The target is argininosuccinate lyase from Citreimonas salinaria.

Target sequence (possibly a single domain): MTRLVLISCFSAVCLSTSALAQDTFTLDNNTGYTITAVFAAPSEDDDWGPNILGERIAHRETMEVTLDTETSGCMWDLRYEFSDGEFFEEYEVDVCRISGESYILE

Starting nanobody, numbered sequentially along the chain: EVQLVESGGGLVQTGGSLRLSCTASGSSSLPDSMGWYRQVPGTQYELVAGILRNGITLYEDSVKGRFTISRDNAKNTLYLQMNSLKPEDTGMYYCAGSSGWGKKRSWGQGTQVTVSS

A model of the two together, with the target as the first chain:
Amino acid sequence: MTRLVLISCFSAVCLSTSALAQDTFTLDNNTGYTITAVFAAPSEDDDWGPNILGERIAHRETMEVTLDTETSGCMWDLRYEFSDGEFFEEYEVDVCRISGESYILE
Amino acid sequence: EVQLVESGGGLVQTGGSLRLSCTASGSSSLPDSMGWYRQVPGTQYELVAGILRNGITLYEDSVKGRFTISRDNAKNTLYLQMNSLKPEDTGMYYCAGSSGWGKKRSWGQGTQVTVSS
Repeated sequence: MTRLVLISCFSAVCLSTSALAQDTFTLDNNTGYTITAVFAAPSEDDDWGPNILGERIAHRETMEVTLDTETSGCMWDLRYEFSDGEFFEEYEVDVCRISGESYILE
Repeated sequence: EVQLVESGGGLVQTGGSLRLSCTASGSSSLPDSMGWYRQVPGTQYELVAGILRNGITLYEDSVKGRFTISRDNAKNTLYLQMNSLKPEDTGMYYCAGSSGWGKKRSWGQGTQVTVSS
């Protein structure tokens, strides 16, 4: 007999996530091209980090991107590479402000 | 390396138009990846439009259909045609770009756009 374990969320446990180390936004690829790599780095850093894309993002597909804003702050640069050999770089993205939102590349 | 200089900003009424220009010097060509950004003082930069080396364009949803980004590689100039301007388009507009691999982006100094109601 499975008991329903829906317990009232205790504020203390739920609020422990208030020490969020990261923010997440949705990348929506509406470019007509497949995104083959995504790189992110804090805006003050001199180098890109590793490719953070697990699977390619086809046209009209989305992917959640999660960045460590607690450690590195809110301002990030992003680099998108496409299947045709083109790339686009975006600078000074406030990841904290766009958390939970969709960013549409079209 | 490359130096970017914006121009074309100004004061315009709601519903009006402006054409921004961004000219590159110190290089024989525009950066491969370029975009227009805007900032209201005290806020973060916001990408408005991007353009790839091959001329394919990208737009933030709020400006799509009203703004047009373009590049003229022969003149080393990036443009932003802004139509149907709204007060919320007010801000300092910057062009930025980079080529190849590495975080060696270039920013212009900005040009002010003010849209009155």

Every structure and binding outcome here is predicted from a modeled interface, and none is measured.

The first step is L52I in the binder's CDR2, where the leucine lies against target F82, E86, F87 and F88. Predicted affinity is higher, and this variant becomes the parent, the design on which further swaps are made. Isoleucine keeps all three phenylalanines and lets go of E86. Binder I56 now reaches target F82, binder T57 forms a backbone hydrogen bond with target E106, and binder E46 pairs with target R97, while a few other contacts fade. The β-branched side chain may seat CDR2 better on this aromatic patch.

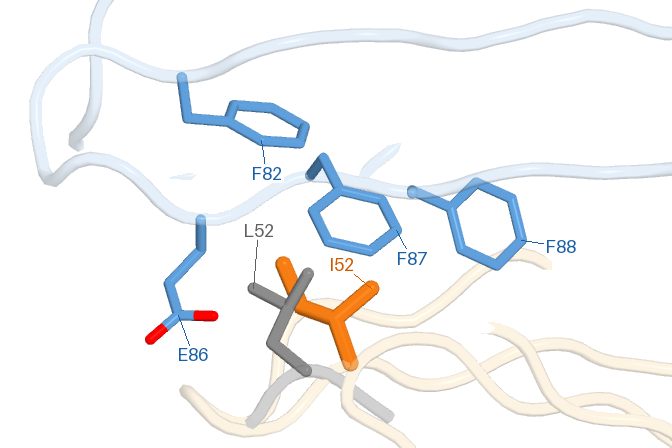
L52I beside target F82, E86, F87 and F88, with the old side chain gray, the new one orange and target residues blue. Throughout, dashed lines are the polar contacts of just the one model drawn; the text goes by what most predictions agree on, which may be fewer bonds.

Next, T57D replaces the CDR2 threonine whose backbone bonds to that of target E106. Predicted affinity is far lower, so the parent stays. The variant cannot be placed reliably on the target, leaving no new contacts to read. One possibility is that an added negative charge is unwelcome so close to a glutamate.

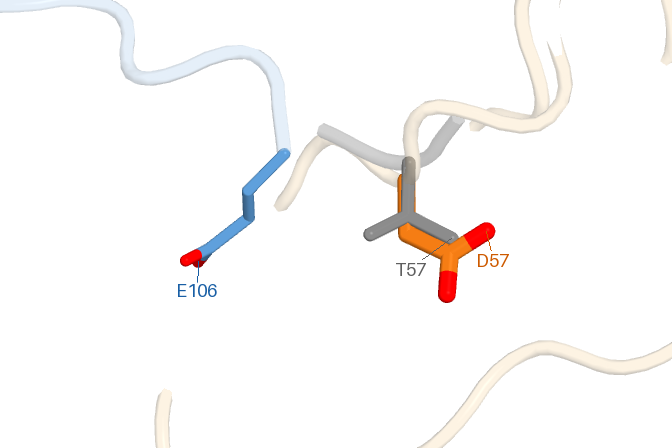
T57D near target E106, with the variant laid onto the parent's pose.

Two CDR3 swaps come together, W101D and K103R. The tryptophan rests on target F39, W48 and R79. The lysine lies along target D46, D47 and W48, forms a salt bridge with D77, and hydrogen-bonds to the backbone of P42 and D45. The pair gives higher predicted affinity, and both swaps are carried forward. Binder D101 makes no lasting contact, while R103 keeps the bridge to target D77, lies against W48 and bonds to the backbone of D45 and D47. Arginine's flat, charged tip offers several hydrogen-bond donors and plausibly suits this acidic loop, but the step cannot show which swap is responsible.

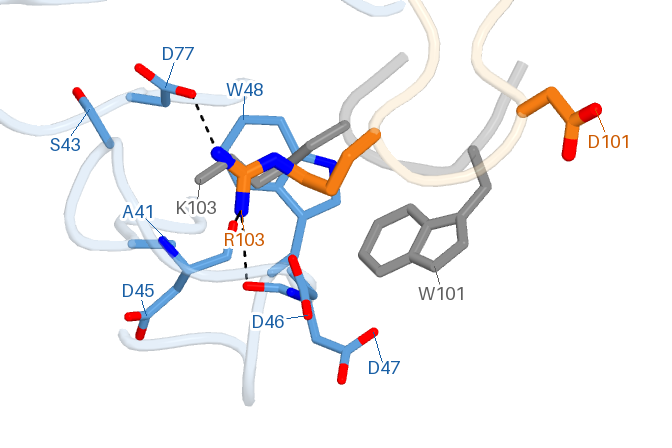
W101D and K103R, with target residues including D45, D47, W48 and D77.

R103E then reverses the charge of that arginine, which touches target D77 and the loop from D45 to W48. Predicted affinity comes out lower, and R103 is kept. The glutamate finds no steady partner, although a few contacts appear elsewhere. It can neither pair with an aspartate nor donate hydrogen bonds to backbone carbonyls, which probably accounts for the loss.

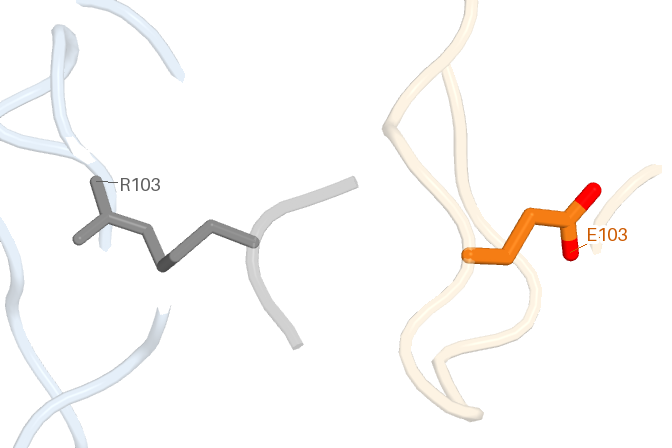
R103E with the parent laid onto the new pose and no target residue near enough to draw.

One position back, G102D adds a side chain to a CDR3 glycine whose backbone hydrogen-bonds to target W48. Predicted affinity is about the same, and the parent is retained. The aspartate only grazes target D46, so it may be too peripheral to matter much.

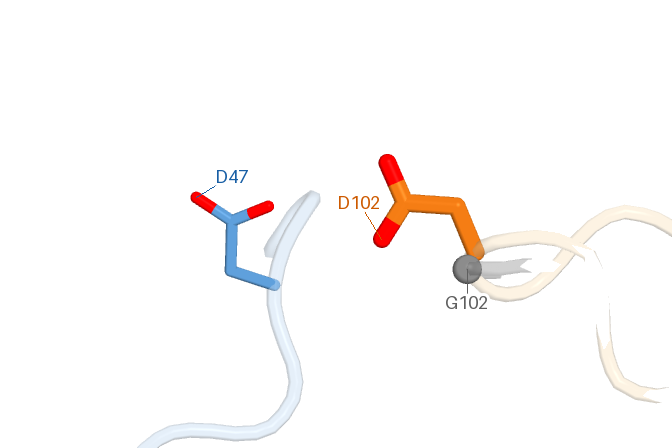
G102D beside target D47.

Also in CDR3, S99D changes a serine that just brushes target F87. Predicted affinity is essentially unchanged, and the swap is not adopted. Aspartate makes the same faint contact, suggesting that this position tolerates a charge without offering it a partner.

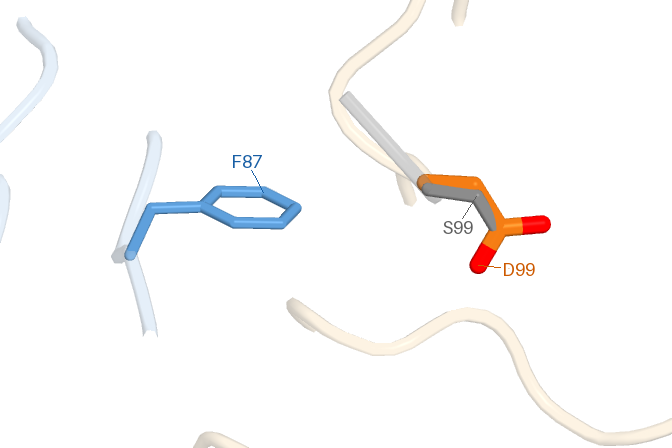
S99D beside target F87.

Back in CDR2, L58R replaces a leucine lying on target F88, Y103 and L105. The variant has higher predicted affinity and becomes the new parent. Arginine preserves all three contacts and adds a salt bridge to target E90. Its long hydrocarbon stem seems to do the leucine's job while its tip reaches a nearby acid, so the charge pair comes with no apparent sacrifice of packing.

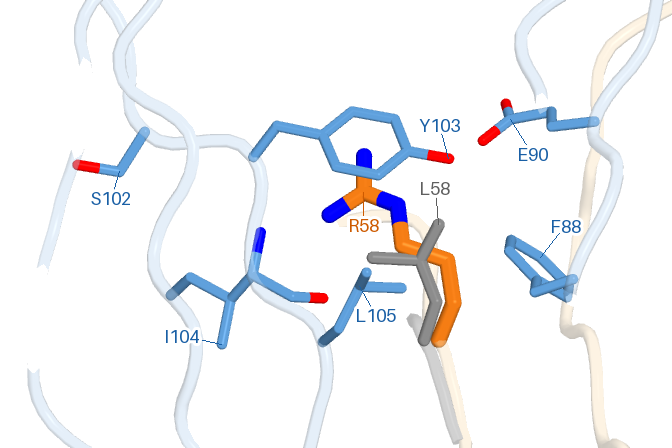
L58R among target residues including F88, E90, Y103 and L105.

R53M alters a CDR2 arginine that both leans on target E86 and forms a salt bridge with it. Predicted affinity is much lower, and the arginine stays. Methionine still lies against E86 but has no charge to pair with it. Because the packing survives, the salt bridge is the likely source of this position's value.

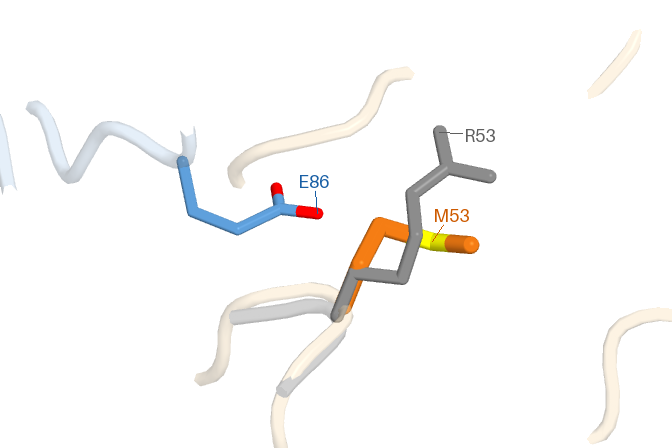
R53M beside target E86.

The next step combines S33Y in CDR1 with R103N in CDR3. The serine touches target F87 and hydrogen-bonds to the backbone of E89, while the arginine holds the target's acidic loop and D77. Together the swaps leave predicted affinity far lower, and neither is kept. No dependable binding arrangement emerges. Tyrosine may be too bulky for the serine's space, and asparagine is short and uncharged, but their effects cannot be separated.

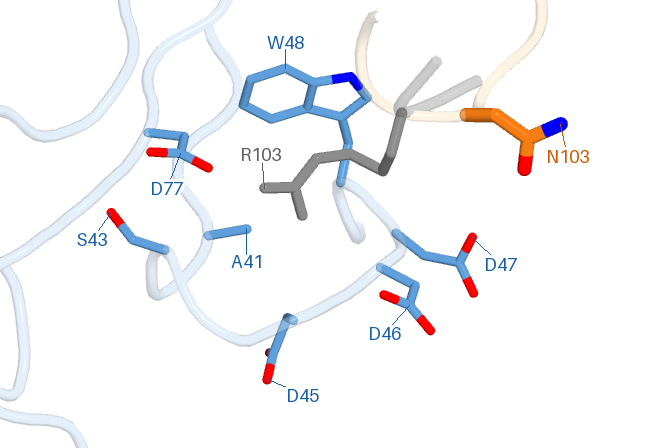
R103N, one of the two swaps, with target residues including D45, D47, W48 and D77.

S33L and T57V are then tried together. Binder S33 contacts target F87 and the E89 backbone, and binder T57 pairs its backbone with that of target E106. Predicted affinity is far lower than the parent's, so both are dropped. Leucine spreads over target F87, F88 and E89 without the serine's hydrogen bond, and valine has no stable contact. Binder R58 gains a bond to the backbone of target I104, but CDR3 loses bonds to target D47 and W48. Each swap removes a hydroxyl, and either could have shifted the binder enough to disturb these polar contacts.

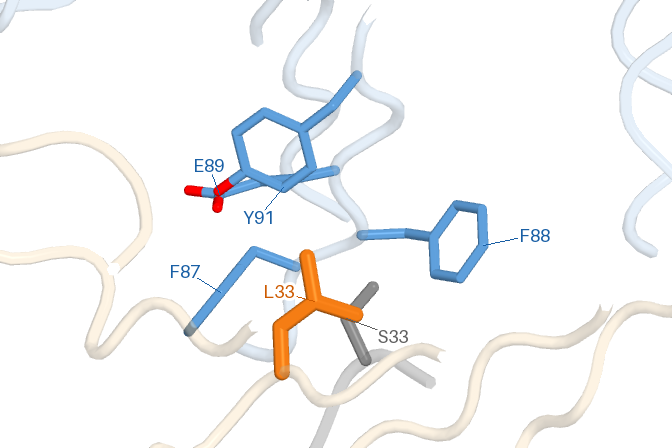
S33L, one of the two swaps, beside target F87, F88, E89 and Y91.

S99A revisits the CDR3 serine at the edge of target F87. The result is lower predicted affinity, and serine remains. Alanine brushes F87 just as lightly, and binder Y45 gains a contact with target E92, so the contacts do not explain the decline. Since aspartate is tolerated here, a polar side chain may help the loop itself.

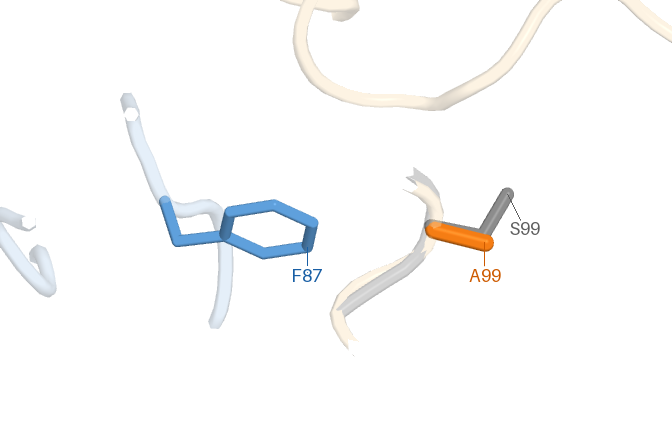
S99A beside target F87.

Further along CDR3, R105N replaces an arginine that forms a salt bridge with target D77 and rests on Y91. Predicted affinity ends up much lower, and the parent stands. The binder docks differently, with the asparagine hydrogen-bonding to target E86 and the backbone of F87 while lying against F87. These new bonds belong to another pose, which suggests that the arginine helps hold the parent's orientation.

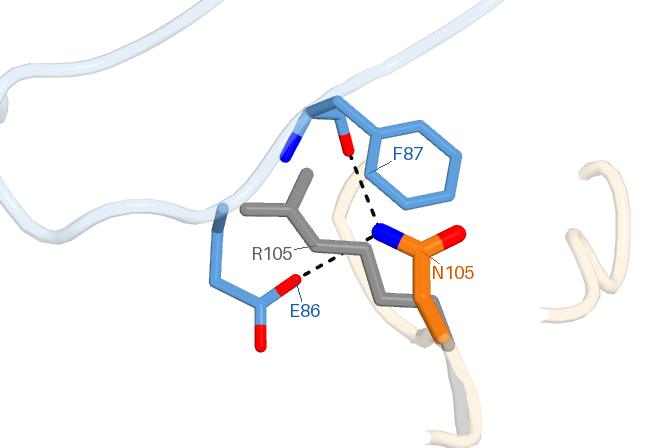
R105N near target E86 and F87, with the parent laid onto the new pose.

R103I puts a hydrophobic residue in place of the arginine that engages target D45 to W48 and D77. Predicted affinity is far lower, and the swap is discarded. Isoleucine makes no persistent contact, and CDR2 loses the I56 contact with target F82 and the T57 bond to target E106. With glutamate and isoleucine both disengaging here, the common problem is probably the missing positive charge and hydrogen-bond donors.

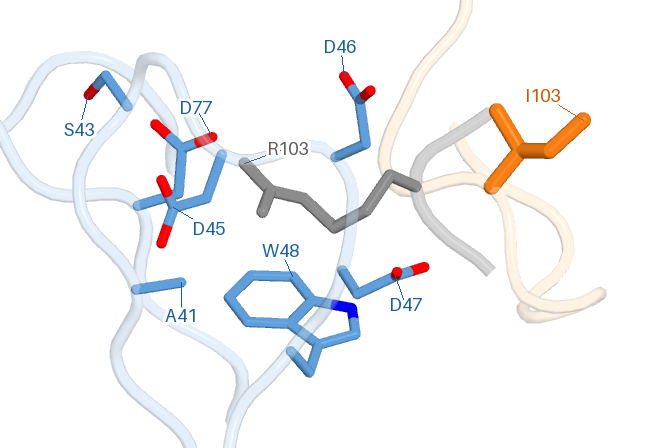
R103I with target residues including D45, D47, W48 and D77.

At the start of CDR2, G50N changes a glycine that scarcely reaches target F88. This swap lowers predicted affinity and is not kept. Yet asparagine touches target F88 and E90 and bonds to the E89 backbone, and binder I56 also reaches F88. The added contacts do not account for the result. Crowding, or the cost of burying an amide, may outweigh them.

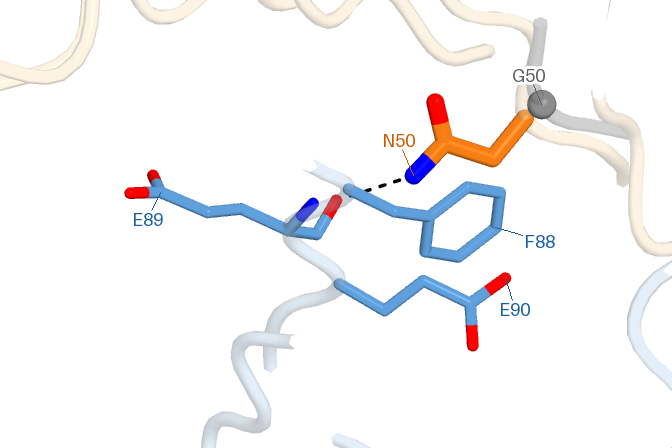
G50N beside target F88, E89 and E90.

R53Y tries an aromatic ring in place of the CDR2 arginine paired with target E86. Predicted affinity is much lower, leaving the parent in place. Tyrosine only skims E86. As with methionine, the salt bridge is gone, which strengthens the inference that positive charge matters here.

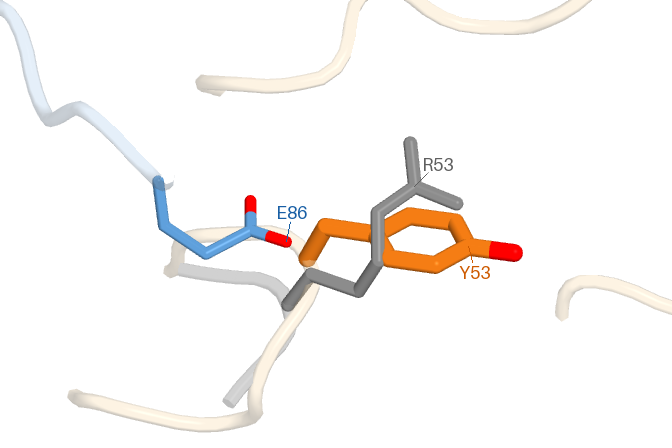
R53Y beside target E86.

Another step pairs D32T in CDR1 with I52D in CDR2. The aspartate touches target F87 and sits near the similarly charged E86, while the isoleucine nestles against target F82, F87 and F88. The double swap has far lower predicted affinity and is set aside. Its placement on the target is too uncertain to interpret. Putting a charge into the phenylalanine patch is a plausible cause, although neither swap is tested alone.

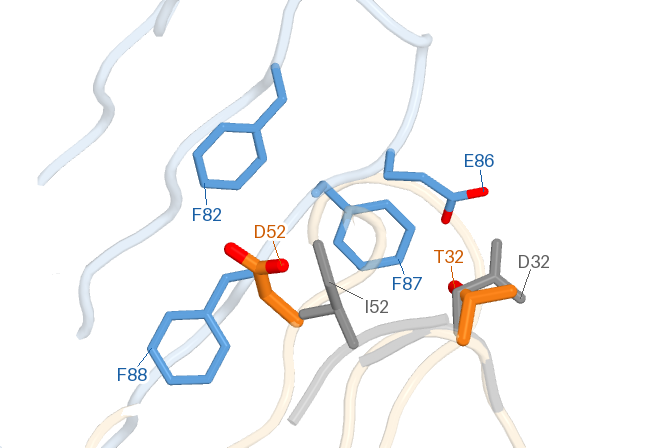
D32T and I52D near target F82, E86, F87 and F88, with the variant laid onto the parent's pose.

The best design overall carries L52I, L58R, W101D and K103R. Its predicted affinity is far higher than that of the starting nanobody, and its interface is modeled with confidence.

Final sequence: EVQLVESGGGLVQTGGSLRLSCTASGSSSLPDSMGWYRQVPGTQYELVAGIIRNGITRYEDSVKGRFTISRDNAKNTLYLQMNSLKPEDTGMYYCAGSSGDGRKRSWGQGTQVTVSS

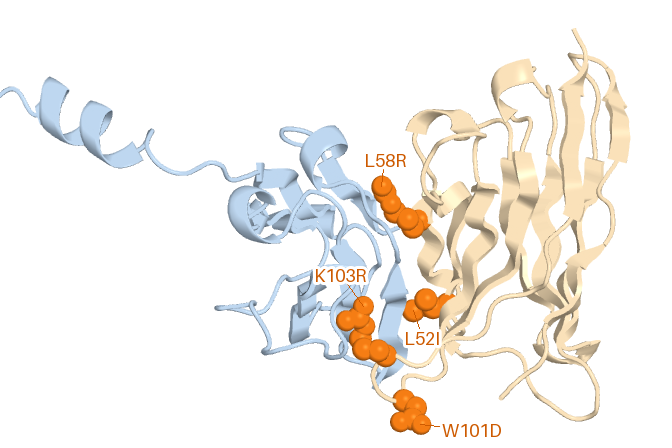
The final complex, with the target pale blue, the binder pale orange and the side chains changed from the start as orange spheres.

Against this target, the predictions favor a hydrophobic contact on the phenylalanine patch, supported by arginines that reach the surrounding acids. Binder position 52 suits isoleucine, against target F82, F87 and F88. In CDR2, R53 pairs with target E86, and R58 pairs with target E90 while covering hydrophobic surface. In CDR3, R103 and R105 both pair with target D77, the former also gripping the target loop from D45 to W48 and the latter resting on target Y91.

The predictions also favor leaving binder G50 small, position 99 polar and T57 unchanged, with its backbone bond to target E106. Binder S33 looks worth keeping for its bond to target E89, though it is only ever changed alongside another residue. They argue against removing the positive charge at binder positions 53, 103 or 105, and against acids at 57, 103 and probably 52. Acids appear tolerated at 99, 101 and 102, where they have little contact with the target.